Nanobody substitutions against a pentatricopeptide repeat protein

The target was pentatricopeptide repeat-containing protein At1g12620-like from Euphorbiaceae, possibly a single domain of it: MACANKGNLDEALTLFKAMEKSRLKVNCVSYNILINGMCRAGRLTDAKELFSRLFEKGLQPDVYTYSIIIKGLCNEGLLDEAYKVFRGMEECGCLPNGCCYNVIIQGFLRHKDIPEATLLIDEMVDKGFSADATTFELGL

The starting binder was a 116-residue nanobody: EVKLVESGGGLVQPGGSLRLSCAASGSIDGLSVMGWYRQTPGKQRDLVADITRLGITRYGDSVKGRFTISRDNTKNTVYLQMNSLKPEDTAVYYCYGIDVALTQYWGQGTQVTVSS

This is the structural model for those sequences.
């Protein structure tokens, strides 16, 4: 059952690549759908490749794009990479919102990196955002 | 292509200091995060420190208080001041950087040896 949805994603990726070659409308929303599917399936290498292709096509990731990648990385325990992505958002002109902060904080809390989670919580509050219910429960 | 070149490694006595530098060259608009990892034989690379373009720093637990990272964005260069060096700081120190497209770049590494 671990690979039950693999065929659907591969078919979607094949169709997506065909659309790219034919210059059919491919936008950030289309990339976000595939990136999210890859992250949910644990296919982070594919998700990161699609993220890179977004830049190659002259598109710009939005806050949702970053949140999907950050959440996927956190779910796989790749906190160091999630942190780097989070810090890169602002450098790209994409300001983290409350959702982004809560996503990465939850990742650090679930993996017991309390010192870094605390620093990120302080930063979130300083920026005027609040912990959501999940973040509050994880923080005890 | 982005290339990272480390300098400043070497042999030092316990309690001594070293300053590492790493310059990024090539066609770059700047790296969002730059920093240092270190590796001893048979172990994974461990975070030493990193710094964003805006100056937000992060340090590994074992170096906090002894090492200071800084960055000159106009030169695309990151520096690591290492004070109060201990034998357990002996490692190959790798500069790294990540761009906005999530491409990671690594230097060739520089040996730091702390021994009497």
């Amino acid at each position: 059952m671990a690979c039950a949805n693999k065929g659907n994603l591969d078919e979607a990726l094949t169709l997506f690549k065909a659309m790219e070659k034919s210059r059919l409308k491919v936008n950030c929303v289309s990339y976000n759908i595939l990136i999210n599917g890859m992250c949910r399936a644990g296919r982070l290498t594919d998700a990161k490749e699609l993220f890179s292709r977004l830049f190659e096509k002259g598109l710009q990731p939005d806050v949702y794009t970053y949140s999907i990648i950050i959440k996927g990385l956190c779910n796989e325990g790749l906190l160091d990479e999630a942190y780097k992505v989070f810090r890169g958002m602002e450098e790209c002109g994409c300001l983290p919102n409350g959702c982004c902060y809560n996503v990465i904080i939850q990742g650090f809390l679930r993996h017991k990196d309390i010192p870094e989670a605390t620093l990120l919580i302080d930063e979130m509050v300083d920026k005027g955002f609040s912990a959501d219910a999940t973040t509050f429960e994880l923080g005890l | 292509e982005v290339k990272l070149v480390e300098s400043g490694g070497g042999l030092v006595q316990p309690g001594g200091s070293l300053r590492l530098s790493c310059a990024a060259s090539g066609s770059i608009d700047g790296l969002s995060v730059m920093g240092w990892y270190r590796q001893t034989p048979g172990k994974q690379r461990d975070l030493v420190a990193d710094i964003t373009r805006l100056g937000i720093t992060r340090y590994g637990d074992s170096v906090k208080g002894r090492f200071t990272i800084s960055r000159d964005n106009t030169k695309n260069t990151v520096y690591l001041q290492m004070n109060s060096l201990k034998p357990e700081d002996t490692a190959v120190y790798y500069c790294y950087g990540i761009d906005v497209a999530l491409t990671q770049y690594w230097g060739q590494g520089t040996q730091v040896t702390v021994s009497s």

The site was a helical surface mixing hydrophobic side chains with charged ones, including target Phe55, Asp80, Lys84, Val85, Arg87 and Glu91. The nanobody met it with all three CDR loops and framework Tyr37. Numbering ran sequentially along each chain, without an antibody scheme. All structures and outcomes were computed predictions, untested by experiment. Each round began from the best design so far, called the parent.

1. The first substitution was Tyr96Ile in CDR3, where the tyrosine had rested against target Lys84. For predicted binding, it was strongly detrimental. The variant could not be placed reliably, so the reason was uncertain, but a broad ring may have supported the lysine's long side chain better.

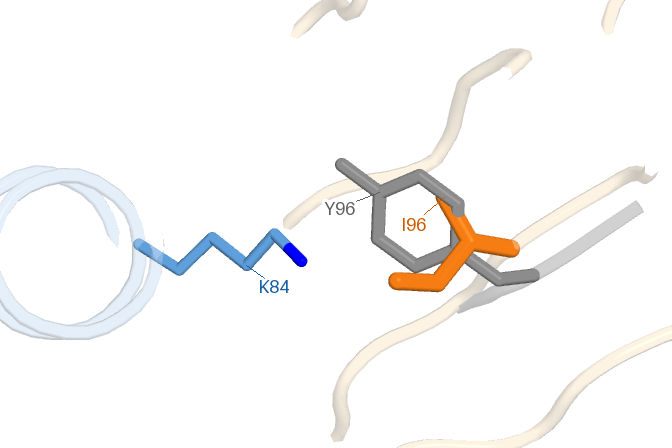
Tyr96Ile beside target Lys84, with the old side chain gray, the new one orange and the target blue. Only one of the repeated predictions is pictured each time, with dashes for its possible hydrogen bonds; the text counts only contacts that most of the models share.

2. Ile98Phe changed another CDR3 residue that touched target Lys84. Predicted affinity improved, and this design became the parent. Phenylalanine kept that contact and added target Val85, suggesting that the larger ring covered more nonpolar surface.

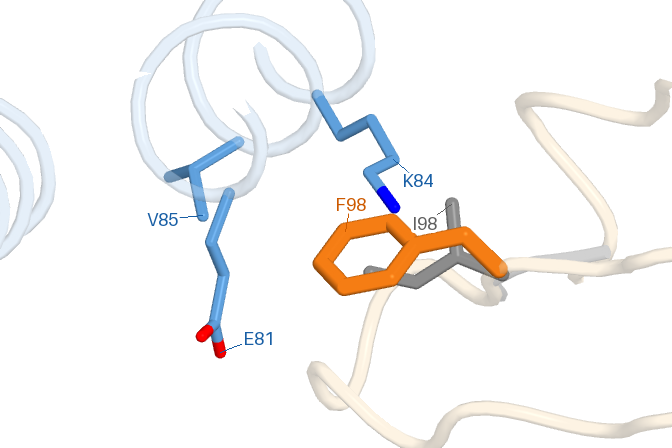
Ile98Phe with target Glu81, Lys84 and Val85.

3. Asp50Val removed a CDR2 negative charge that sat near the like charge of target Asp80. Binding was predicted to be much weaker than the parent's. No dependable pose emerged, and the contacts did not explain why removing an apparent repulsion cost so much.

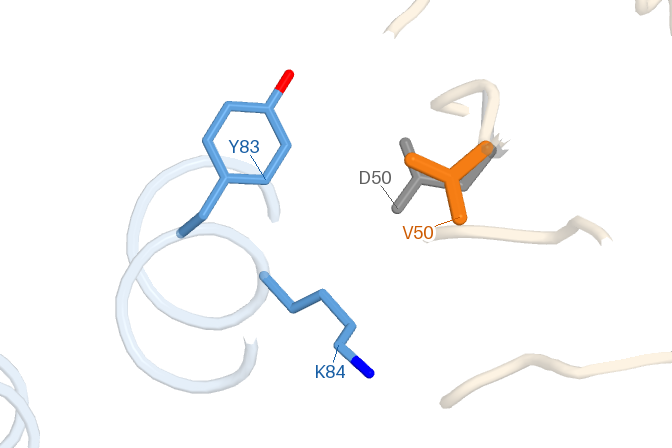
Asp50Val laid onto the parent's pose, near target Tyr83 and Lys84.

4. Val100Thr + Ala101Met altered CDR3, where the parent's valine touched target Cys92 and its alanine grazed target Phe51, Ser52 and Phe55. Placed in the parent, the pair left predicted binding about where it was and was not kept. Threonine met target Glu91 and Cys92, and methionine lay against target Ser52 and Phe55, but the added contact brought no clear benefit.

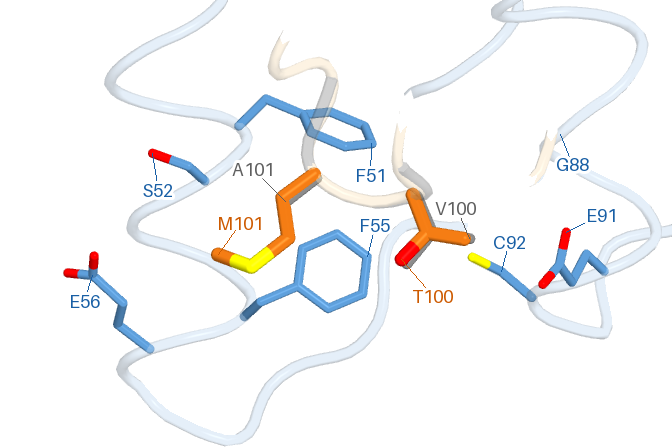
Val100Thr + Ala101Met with target Ser52, Phe55, Glu91 and Cys92.

5. Leu31Phe replaced a CDR1 leucine that only brushed target Glu91. For predicted binding, it was about neutral, and the parent stayed. The phenylalanine found no consistent partner, probably because this position lay at the margin of the interface.

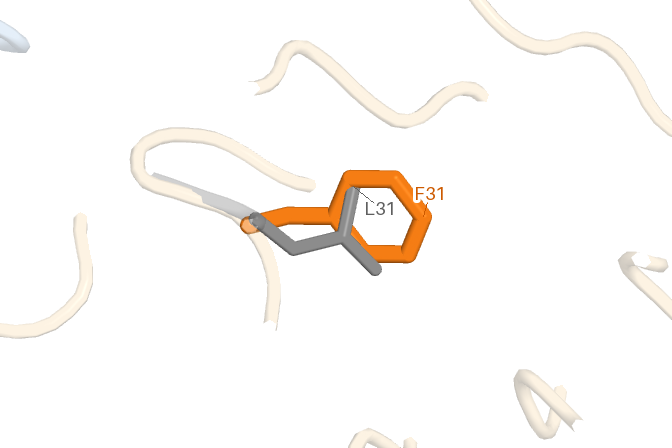
Leu31Phe, with no target residue near enough to draw.

6. Ser32Val + Ala101Ser changed a CDR1 serine resting on target Glu91 and the alanine that skimmed target Phe51, Ser52 and Phe55. Predicted affinity was essentially unaltered, and the pair was set aside. Valine touched target Gly88 as well as Glu91, while the new serine made only glancing contacts. Binder Arg58 also came near the like charge of target Lys84, so small effects may have cancelled.

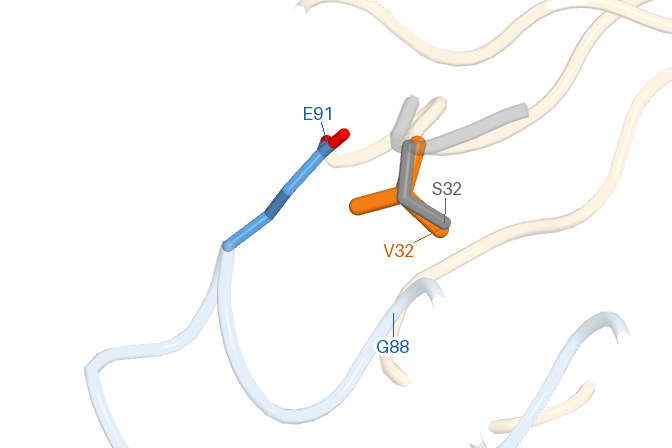
Ser32Val with target Gly88 and Glu91.

7. Arg58Asn replaced a CDR2 arginine that formed a salt bridge with target Asp80 and leaned on target Tyr83. Modelled binding was greatly weakened relative to the parent. The variant had no reliable placement; a short, neutral asparagine presumably supplied neither the reach nor the charge for those interactions.

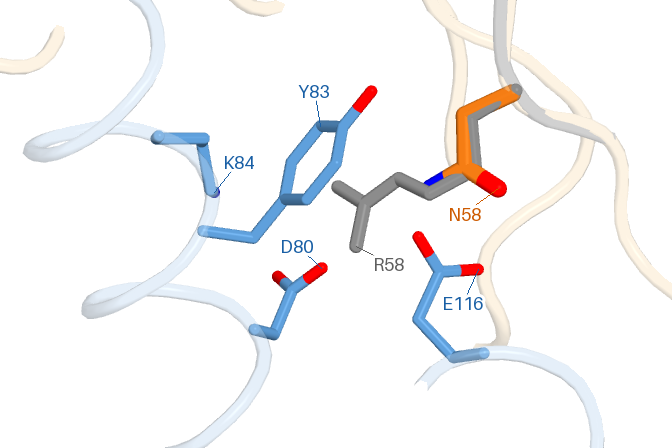
Arg58Asn laid onto the parent's pose, near target Asp80, Tyr83 and Lys84.

8. Val100Ile + Gln104Tyr changed the CDR3 valine touching target Cys92 and a glutamine that grazed target Glu81. In the parent, the pair shifted predicted binding favorably, and both were carried forward. Isoleucine reached target Phe55, Tyr66, Val85, Gly88 and Cys92, while tyrosine lay against target Lys84. Binder Leu54 gained contacts with target Glu90 and Glu91, although binder Ser32 and Leu102 slipped from target Glu91 and Val85, respectively. Better filling of a hydrophobic patch and another ring beside the lysine were both plausible reasons, and the round did not separate them.

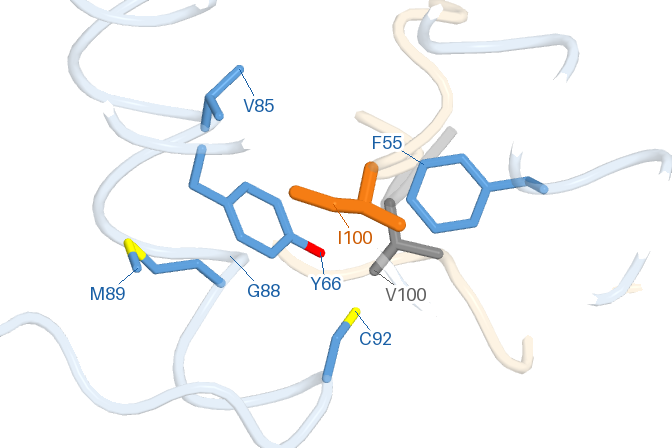
Val100Ile among target Phe55, Tyr66, Val85, Gly88 and Cys92.

9. Leu54His + Ile100Phe replaced that isoleucine and the CDR2 leucine, which touched target Glu90 and Glu91 and made a backbone hydrogen bond to the latter. For predicted binding, the pair was detrimental. Histidine scarcely reached the glutamates, phenylalanine kept only target Phe55 and Cys92, and binder Arg53 lost its backbone hydrogen bond to target Glu91. The ring may have fitted the patch poorly, but the loosened CDR2 could also have been responsible.

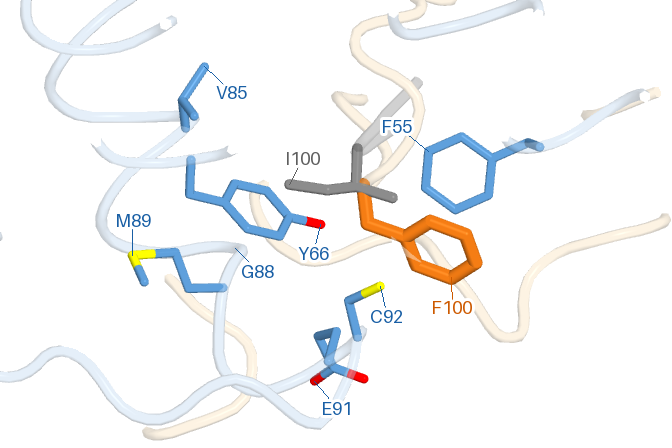
Ile100Phe among target Phe55, Tyr66, Val85, Gly88 and Cys92.

10. Val33Leu lengthened a CDR1 side chain that touched target Lys84. Predicted affinity improved, giving a new parent. Leucine reached target Arg87 as well, and binder Ser32 regained target Glu91, though binder Phe98 lost touch with target Glu81. The extra length probably let leucine lie along the hydrocarbon stems of both basic residues.

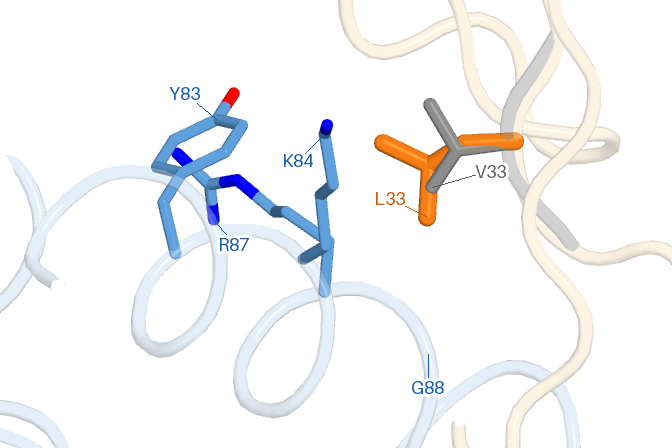
Val33Leu with target Tyr83, Lys84, Arg87 and Gly88.

11. Leu33Ile + Phe98Leu changed the leucine touching target Lys84 and Arg87 and the ring touching target Lys84 and Val85. The prediction was for far weaker binding than the parent's. Each new residue retained only the lysine, and binder Ile100 lost target Tyr66, Val85 and Gyly88's neighboring surface. Both replacements were still hydrophobic, so shape and reach seemed to matter, though neither could be blamed alone.

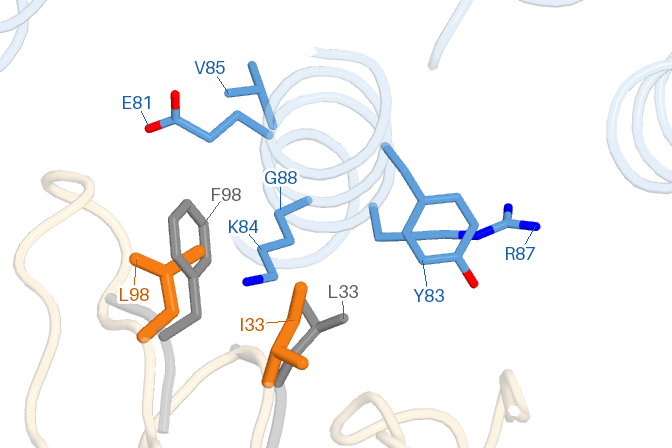
Leu33Ile + Phe98Leu with target Lys84, Val85 and Arg87.

12. Arg53Lys + Tyr96Arg replaced a CDR2 arginine, which held target Glu91 through a salt bridge and a backbone hydrogen bond, and the tyrosine on target Lys84. Placed in the parent, the pair caused a large unfavorable shift in predicted binding. The new lysine kept the backbone bond but not the salt bridge, and binder Arg96 put positive charge beside target Lys84. Either could have hurt, and losing the tyrosine had already been costly in round 1.

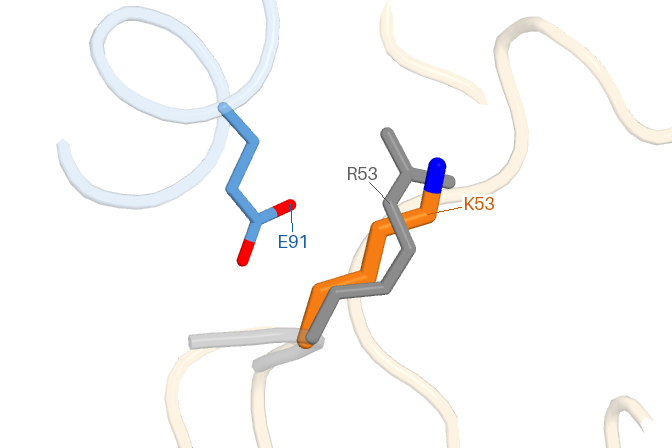
Arg53Lys with target Glu91.

13. Arg53Glu + Ile100Leu changed the arginine paired with target Glu91 and the isoleucine in the hydrophobic patch. For modelled binding, the combination was severely detrimental. Glutamate now faced the like charge of target Glu91, while leucine kept target Phe55, Gly88 and Cys92 but missed Tyr66 and Val85. Repulsion and poorer fit may both have contributed.

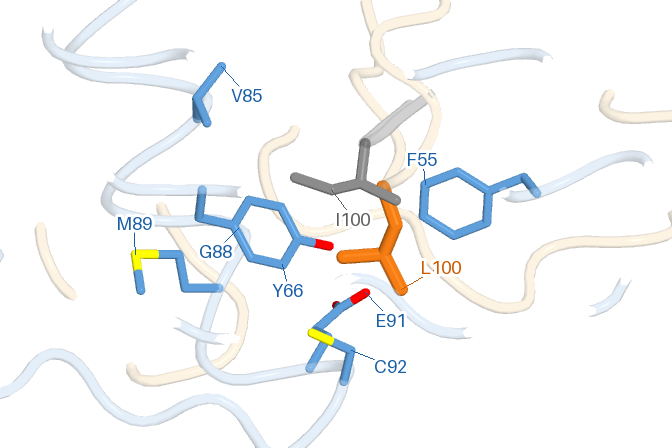
Ile100Leu among target Phe55, Tyr66, Val85, Gly88 and Cys92.

14. Arg53Glu + Leu102Tyr combined the same charge reversal with a change to the CDR3 leucine touching target Lys48 and Phe51. Predicted affinity was badly compromised. There was no trustworthy pose to inspect. The glutamate shared with round 13 was a natural suspect, but the tyrosine's own effect remained unknown.

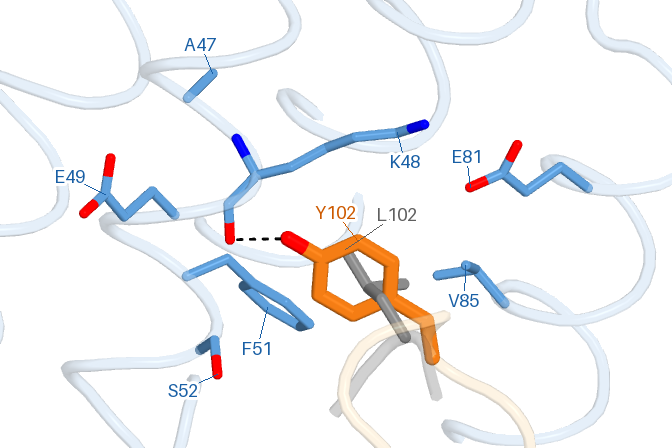
Leu102Tyr near target Lys48, Phe51, Ser52 and Val85.

15. Ser32Val + Leu54Arg changed the serine on target Glu91 and the leucine against target Glu90 and Glu91. Predicted binding improved relative to the parent, and both were kept. Arginine preserved the backbone hydrogen bond and formed salt bridges with both glutamates, while valine added target Gly88. Binder Leu33 lost target Arg87, and binder Ile100 lost target Val85. Since Ser32Val had been part of a neutral pair in round 6, charge pairing seemed the likelier cause, although no variant isolated it.

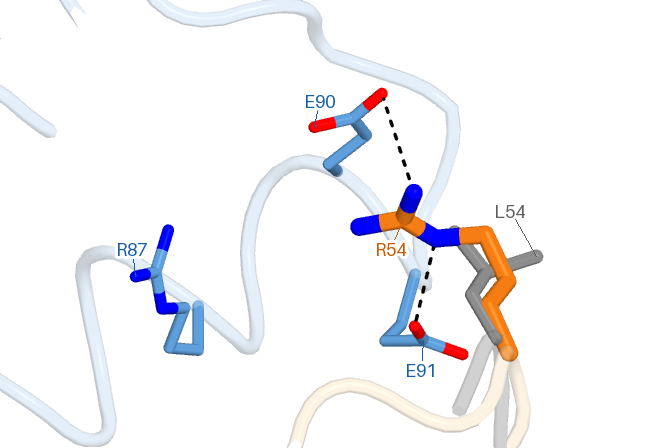
Leu54Arg with target Arg87, Glu90 and Glu91.

The best design overall carried Ser32Val + Val33Leu + Leu54Arg + Ile98Phe + Val100Ile + Gln104Tyr and was predicted to bind far better than the start. Its sequence was: EVKLVESGGGLVQPGGSLRLSCAASGSIDGLVLMGWYRQTPGKQRDLVADITRRGITRYGDSVKGRFTISRDNTKNTVYLQMNSLKPEDTAVYYCYGFDIALTYYWGQGTQVTVSS

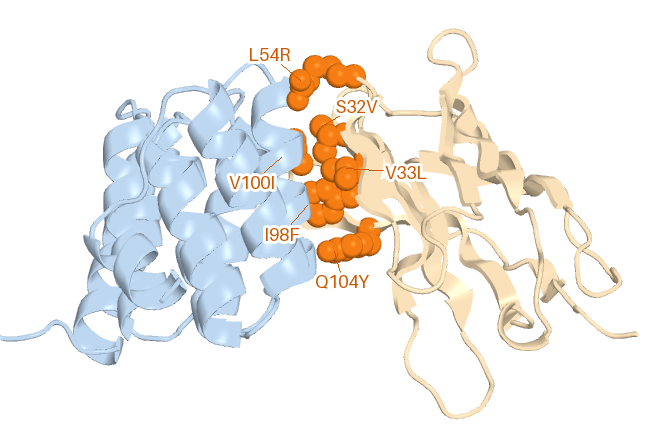
The final complex, with the target pale blue, the binder pale orange and the side chains that differ from the start as orange spheres.

Taken together, the predictions favored surrounding target Lys84 with aromatic and nonpolar side chains: binder Leu33, Tyr96, Phe98 and Tyr104, with Tyr37 supplying a hydrogen bond. In the patch around target Phe55, Tyr66 and Cys92, they favored isoleucine at binder position 100, although every change there came with a second substitution. Opposite the acidic residues they favored arginine, with binder Arg58 at target Asp80, binder Arg53 at target Glu91, and binder Arg54 at target Glu90 and Glu91.

Binder positions 31 and 101 appeared tolerant of the changes tried. The predictions argued for keeping binder Tyr96 and Arg58, and even Asp50, despite its acidic neighbor in the starting complex. They disfavored designs that introduced like charges beside target Lys84 or Glu91, or that traded well-fitted hydrophobic side chains at binder positions 33, 98 and 100 for ones that covered less of the target.